# Side-chain chemistry at a binding site on a NADAR family protein

## The site and the starting interface

A binder at this site must satisfy a chemically mixed surface. Helices present aromatic and aliphatic side chains among charged ones, while a neighbouring strand offers backbone groups for hydrogen bonding. The target is a NADAR family protein from a Chloroflexota bacterium, or possibly one domain of it, and the binder is an 81-residue miniprotein. Every structure and binding outcome below is computed; none has been measured.

Target sequence: METTIYEFQGLYRYLSNFYPLRFPITDEYGISYPTVEHAFQAAKTLDRGRRADISNRKTPSEAKKLGRTLSLRPDWEDVKVELMYGFLTQKFVLNEDLRIKLCATGSAQLIEGNTWGDRFWGICNGTGLNILGECLMAIREGFRYGTTRRRYSREDLRLSK

Starting binder: MKSYSFYFFLKNKKGEIVAFEIRKDSEGKLIITFISKKGVRFLSLEEFEKELKKLKKEGFLPISGLSVEEIIEIVRKYEEE

Predicted complex (target, then binder):
Amino acid sequence: METTIYEFQGLYRYLSNFYPLRFPITDEYGISYPTVEHAFQAAKTLDRGRRADISNRKTPSEAKKLGRTLSLRPDWEDVKVELMYGFLTQKFVLNEDLRIKLCATGSAQLIEGNTWGDRFWGICNGTGLNILGECLMAIREGFRYGTTRRRYSREDLRLSK
Amino acid sequence: MKSYSFYFFLKNKKGEIVAFEIRKDSEGKLIITFISKKGVRFLSLEEFEKELKKLKKEGFLPISGLSVEEIIEIVRKYEEE
């Protein structure tokens, strides 16, 4: 049994942001996206029309190319990880078959290995922050324990006043 | 303005899972996202409280073991931050 998954290919392609979703991601304007990559690229702007343009790209590669042309929302660097986490949560809540596969990875390390130099979201040539893998592992934990990021206890509620 | 989000997952006896995503936008406005097999809905705080009570009647229980009341208080506290 593998304790580390080093890339989101083959049997693990469903972990990729490029994987097509039977049940799509939806943003706050009600726009639907066929992949996490479409949703992520569209989220770079608050302009509803530009988001719709991205949502209509046939492939996540085309969505990514179009996303590079956007004027970034002023808070992009502050929110991009939490937005990614939210889109991934929608992916695995809405797509039960993919959620079952994610949970079946148990406690395995999930690494987005890549050859194109992405060291923020993944790992390239043995280095990187692997933020995508960290998000996936945290979501897997959320399905196990019922909350993610922060846990509130009865003591926390009592102190709220 | 710091932005963070957190989630509550609920499950019924059939194993169906629903989720609430709780976050704030860049202006600090509360955004509540309800994720279920019927799709994604964006709720006000009042709608969130109503939906949680409805889910309890439908047999959904928080996976964490928190009560519906505890969850509501957590979200109300978060809104005040």

In the starting model, the binder's first strand lays Y7 against target Y85 and T89, and F9 against target T89, G142, F143 and G146, with a backbone hydrogen bond to G146. Binder I17, I35 and V40 extend the contact across the adjoining surface. Each mutant is made from, and compared with, the best design so far, called the reference. Mutations always refer to the binder.

## The margins of the sheet

According to the structural model, E21K, I63N and I74T together greatly decrease binding. In the reference, E21 in strand 2 grazes target G86, loop residue I63 rests on target G146, and I74 in helix 2 meets target L157. The mutant cannot be placed reliably. Making both isoleucines polar may remove useful nonpolar contact, although the charge reversal could also contribute.

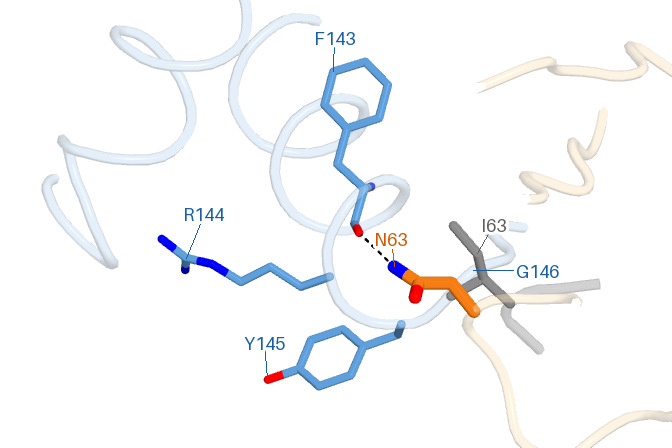
I63N near target F143 to G146, with the old side chain in gray, the new one in orange and target residues in blue. These views use one predicted model apiece and draw its polar contacts as dashes; only those that persist from model to model count as bonds in the text.

When V40A, I63V and L66I are set against the reference, the predicted advantage goes to the reference. In strand 4, A40 keeps target Q90 but loses target T26, and binder F42 leaves target D27. V63 still meets target G146, and loop position 66 makes no steady contact either way. Strand 1 gains contacts with target R149 and R150, which apparently do not offset the cost, perhaps that of shortening side chains 40 and 63.

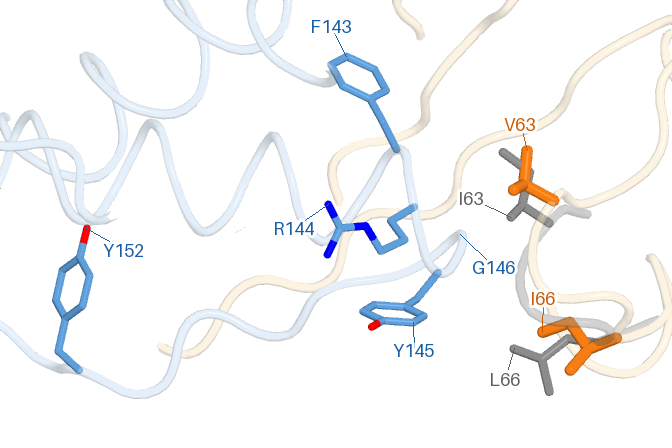
I63V and L66I with target F143 to G146 and Y152.

Placed in the reference, E21D, L66K and E70R leave predicted binding about where it was. D21 brushes target G86 as glutamate did, K66 just reaches target T147, and R70 in helix 2 makes no lasting contact. Binder S5 and Y7 gain backbone hydrogen bonds to target R150 and T148, while binder S3 loses its bond to target E82. These changes may roughly cancel.

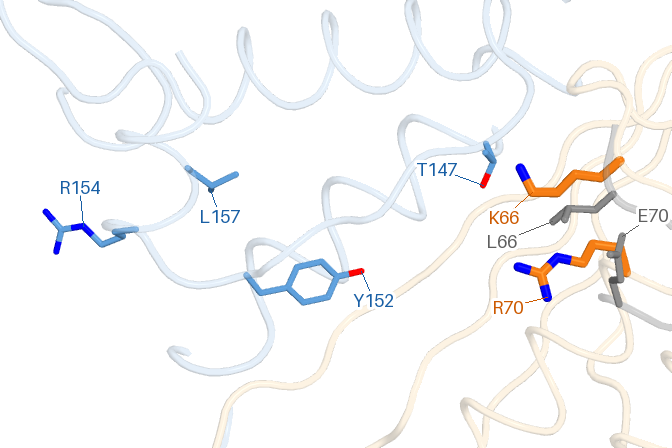
E70R and L66K with target T147, Y152, R154 and L157.

Predicted affinity after S5D, I17E and L66W is sharply reduced, and no dependable complex emerges. S5, in strand 1, lies at the fringe of target E82, which an aspartate could repel. I17, in strand 2, packs against target R99 and F143, and a glutamate would bring charge up to that aromatic ring. Tryptophan also adds bulk to a loop position previously free of steady contact. The effects cannot be separated.

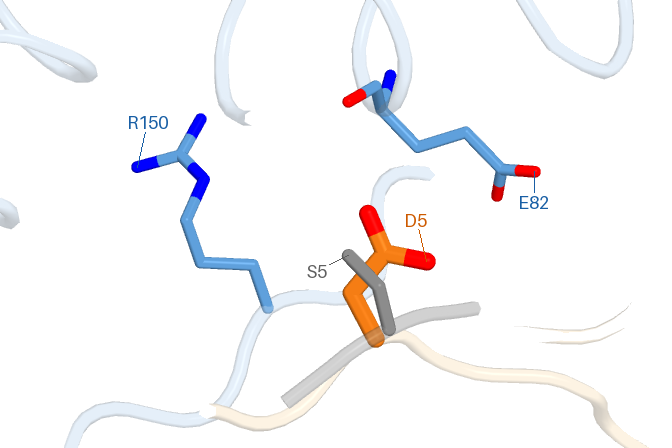
S5D with target E82 and R150.

## The sheet against the target helix

With F8L, I35M and V40L, the binder is expected to bind more readily. L8 keeps the contact with target T147. In strand 3, M35 exchanges target V93 and L94 for T89 while retaining Q90. L40 also retains target Q90 and moves from T26 to D27, which binder F42 gives up.

Binder S5 and Y7 again form backbone bonds to the target strand, and S3 again loses target E82. Since that exchange also occurs in a mutant that ties, the longer nonpolar side chains at 35 and 40 are a plausible source of the gain, though neither is isolated. All three mutations enter the reference.

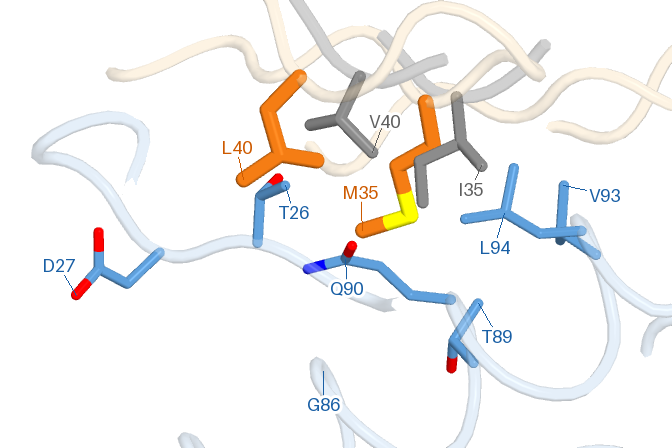
I35M and V40L with target T26, D27, G86, T89, Q90, V93 and L94.

## The helices, the N-terminal loop and strand 2

In the structural model, E80K leaves binding essentially unaffected. Neither glutamate nor lysine at this position in helix 2 engages the target, which may explain the indifference to charge. The mutation is not retained.

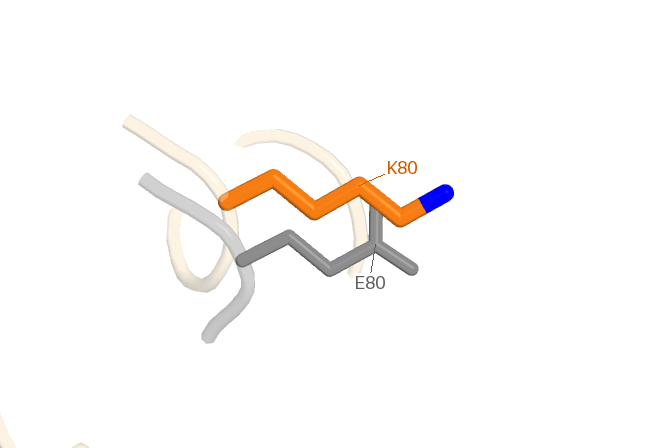
E80K, with no target residue near enough to draw.

The computed comparison of S3N with the reference is a tie. Serine in this N-terminal loop only skims target R151 and Y152, and asparagine makes no steady contact. So marginal a contact seems to matter little, and the reference stands.

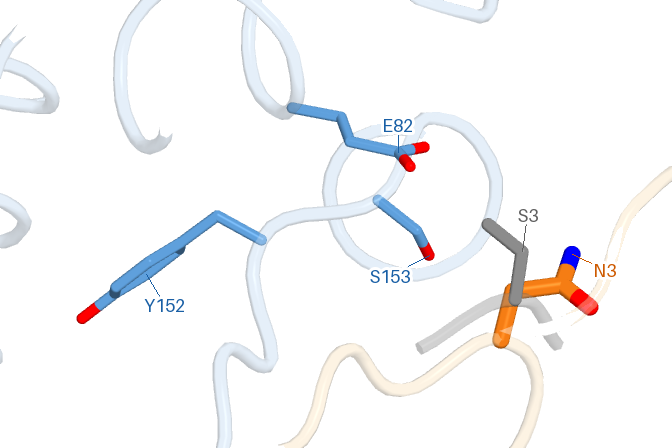
S3N with target E82, Y152 and S153.

E49K, introduced alone, shifts predicted binding favorably and is carried forward. Position 49, in helix 1, has no steady contact with the target before or after. The gain belongs to this mutation, but the contacts do not explain it; an effect on the binder's own fold or overall charge is possible.

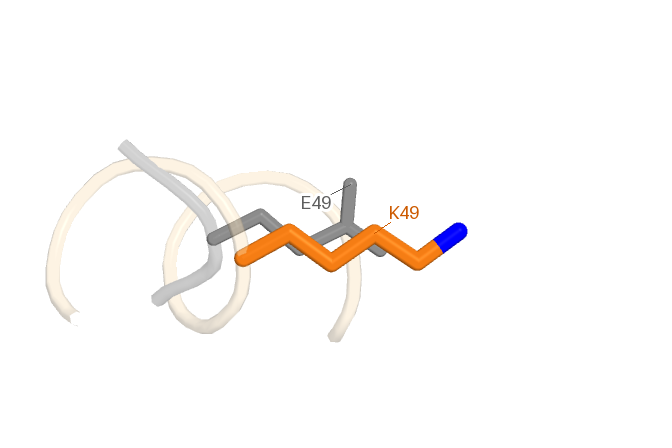
E49K, with no target residue in drawing range.

After S3N, I17A and I31V, predicted affinity is improved. N3 lightly touches target S153, and position 31 in strand 3 remains out of contact. A17 gives up target R99 and F143 and rests on V93, while binder I63 gains target F143 and binder F9 gains target T148. The smaller residue at 17 may let its neighbours settle more closely. S3N was neutral alone, which points toward the other two mutations without distinguishing them. All three are kept.

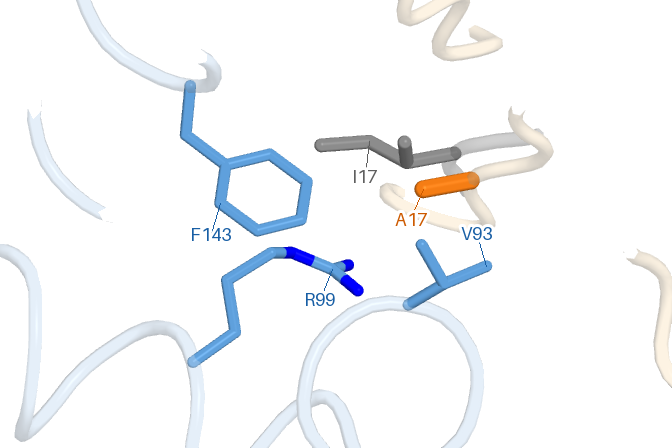
I17A with target V93, R99 and F143.

## The centre of the interface

Carrying Y7H, G15L and M35F, the binder is predicted to bind far less readily, and its position becomes uncertain. In the reference, Y7 lies against target Y85, T89 and T148, the backbone of G15 in strand 2 hydrogen-bonds to target R99, and M35 covers target T89 and Q90. Histidine offers a smaller, more polar ring, leucine restricts a backbone that glycine leaves free, and phenylalanine is less adaptable than methionine. Any of these could disturb the fit.

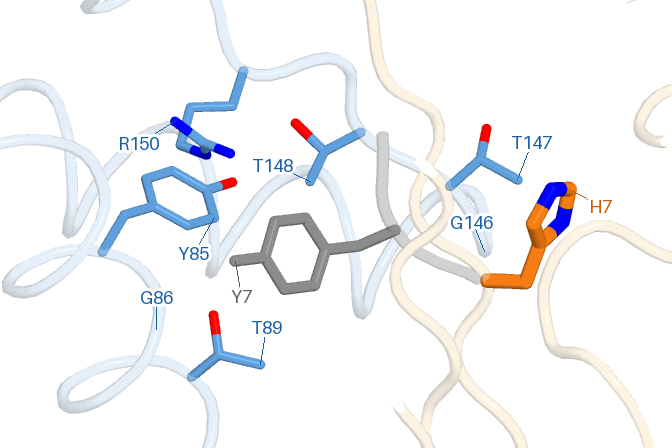
Y7H, overlaid on the reference pose, with target Y85, G86, T89, G146 to T148 and R150.

The model indicates that G15W, A19Y and L40H strongly decrease binding, and it yields no trustworthy arrangement. Large rings replace G15, beside target R99, and A19, a strand 2 residue that just meets target T89 and V93. Crowding is a reasonable inference. Histidine also replaces the aliphatic contact of L40 with target D27 and Q90.

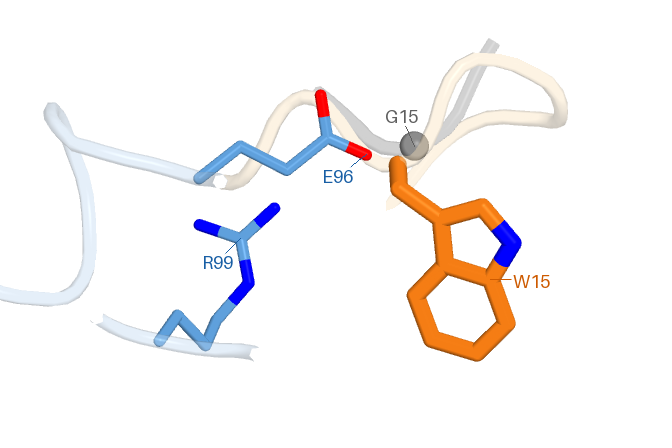
G15W, superposed on the reference pose, with target E96 and R99.

Between the reference and a mutant bearing F9L, A17K and L40G, the prediction heavily favors the reference. The mutant has no well-defined binding mode. F9 normally spans target T89, V93, G142, F143, G146 and T148, a surface that leucine would probably fill less completely. Lysine brings length and charge to the contact with target V93, near target R99, and glycine removes the side chain that covered target D27 and Q90.

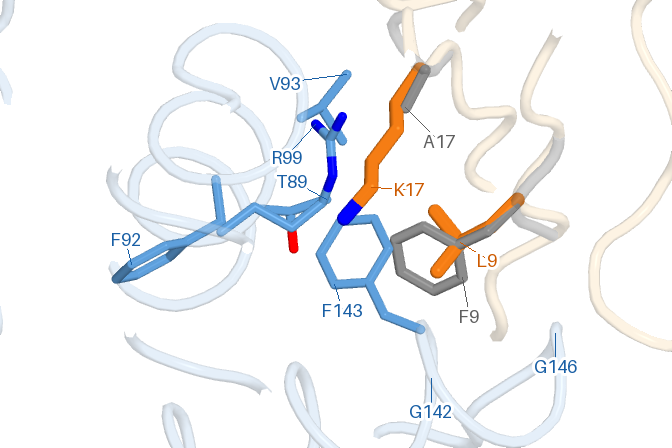
F9L and A17K, laid onto the reference pose, with target T89, F92, V93, R99, G142, F143 and G146.

Adding V18M, S36L and L40K shifts predicted binding very unfavorably, again without a reliable pose. V18 in strand 2 and loop residue S36 only graze target V93 and L94, respectively, and may lack room to grow. Lysine at 40 might be expected to pair with target D27, but any such benefit fails to rescue this combination.

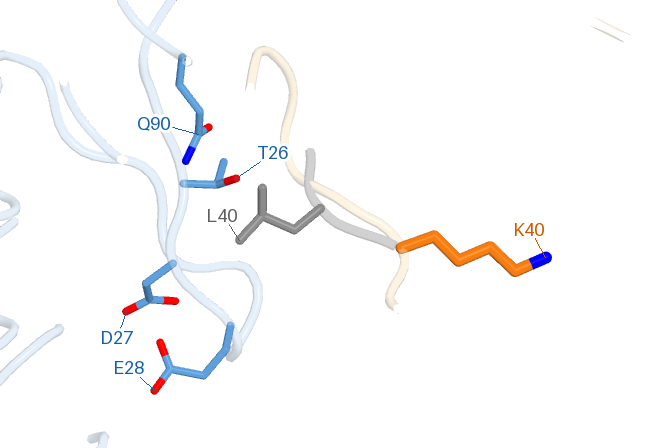
L40K, overlaid on the reference pose, with target T26, D27, E28 and Q90.

Computed affinity after G15D, A17I and I63V is much reduced. D15 keeps the backbone bond to target R99 but places a negative charge near target E96. I17 regains target R99 and F143, while V63 loses F143 and binder F9 loses target T148. Charge repulsion, together with reversal of the packing that accompanied I17A, could account for the decline.

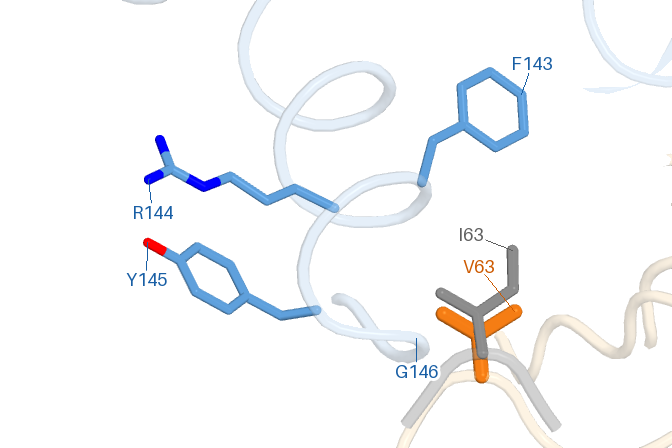
I63V with target F143, R144, Y145 and G146.

## The outer surface and the N-terminal end

With L10F, E27K and R41K, the binder is modelled as binding more readily, and this mutant becomes the reference. The positions lie in strand 1, a loop and strand 4, and none steadily touches the target before or after. Binder S5 even loses its bond to target R150, and binder L8 its contact with target T147. The interface contacts therefore offer no explanation for the gain.

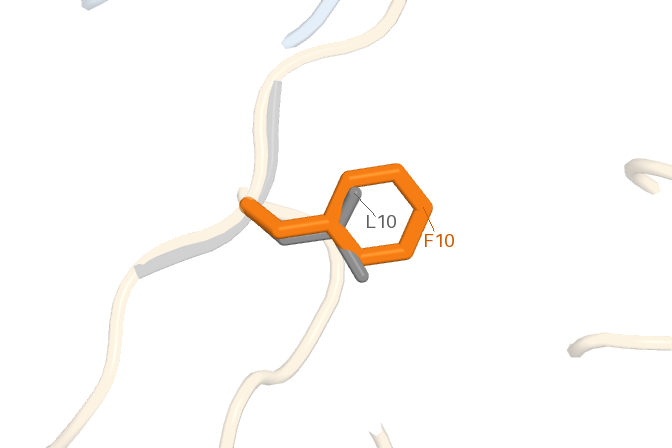
L10F, with no target residue close enough to show.

According to the model, S26K, K53E and E79D leave binding about the same. These loop and helix positions stay clear of the target, and the polar substitutions seem to be tolerated together. None is adopted.

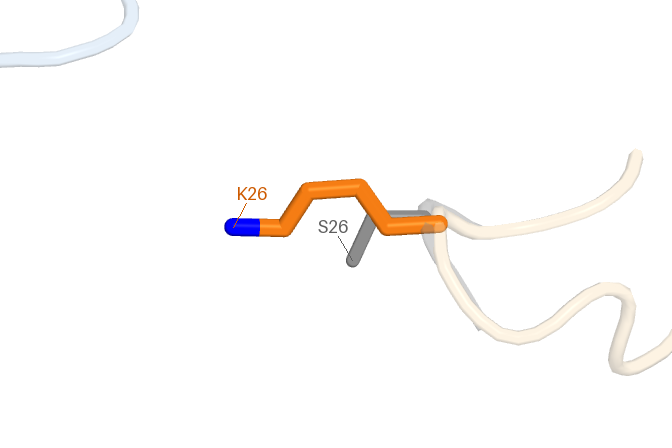
S26K, with no target residue within drawing distance.

For S44T, F60I and E79D, the predicted advantage lies with the reference by a wide margin. None of these positions has steady target contact, so the cause is not evident at the interface. Because E79D also appears in the preceding tie, suspicion falls on the two loop mutations, which might alter the binder's own packing.

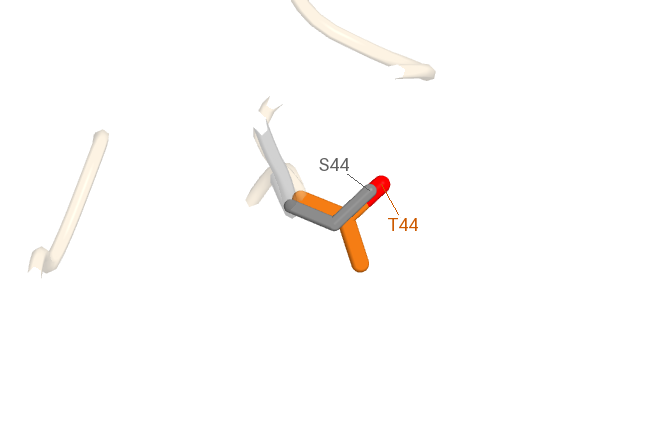
S44T, with no target residue near enough to appear.

Placed in the reference, N3M, F6A and V18D greatly weaken predicted binding. M3 gains a backbone hydrogen bond to target R150 and packs against target R154, but A6 only brushes target T148 and R149, where the phenylalanine ring lay against R149. D18 still grazes target V93. Losing the ring, or placing a charged residue with poor strand propensity at 18, may outweigh the new contacts.

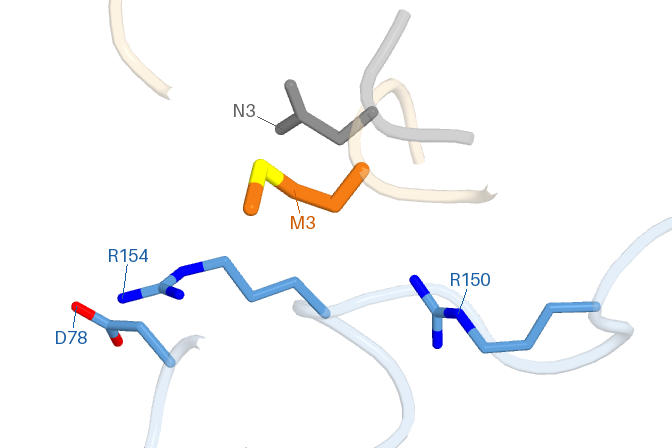
N3M with target D78, R150 and R154.

## The interface as a whole

The best design carries S3N, F8L, L10F, I17A, E27K, I31V, I35M, V40L, R41K and E49K. It is predicted to bind far better than the starting design, with a confidently modelled interface.

Final binder: MKNYSFYLFFKNKKGEAVAFEIRKDSKGKLVITFMSKKGLKFLSLEEFKKELKKLKKEGFLPISGLSVEEIIEIVRKYEEE

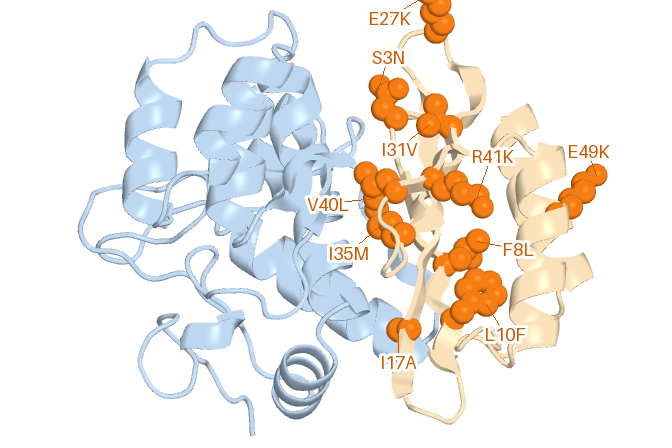
The final complex, with the target in pale blue, the binder in pale orange and side chains that differ from the start as orange spheres.

The predictions favor a binder whose first strand pairs with the target backbone at G146 and T148 and presents aromatic side chains: F6 against target R149, Y7 against target Y85 and T89, and F9 across the patch around target V93 and F143. They favor small residues in strand 2, with G15 bonding to target R99 and A17 resting on target V93. Medium-sized nonpolar residues suit the flanks, with M35 over target T89 and Q90, L40 over target D27 and Q90, and I63 against target F143 and G146. At the edge, binder R23 forms a salt bridge with target E82, although binder E21 remains near that same acid.

The models disfavor mutants that put bulk or charge at binder positions 15 and 17, add acids near target E82 or E96, shrink the aromatic side chains of strand 1, or make position 40 very small or polar. These preferences are inferred from combined mutations, so each is provisional. Positions outside the interface also need care, since changes there can move predicted binding in either direction.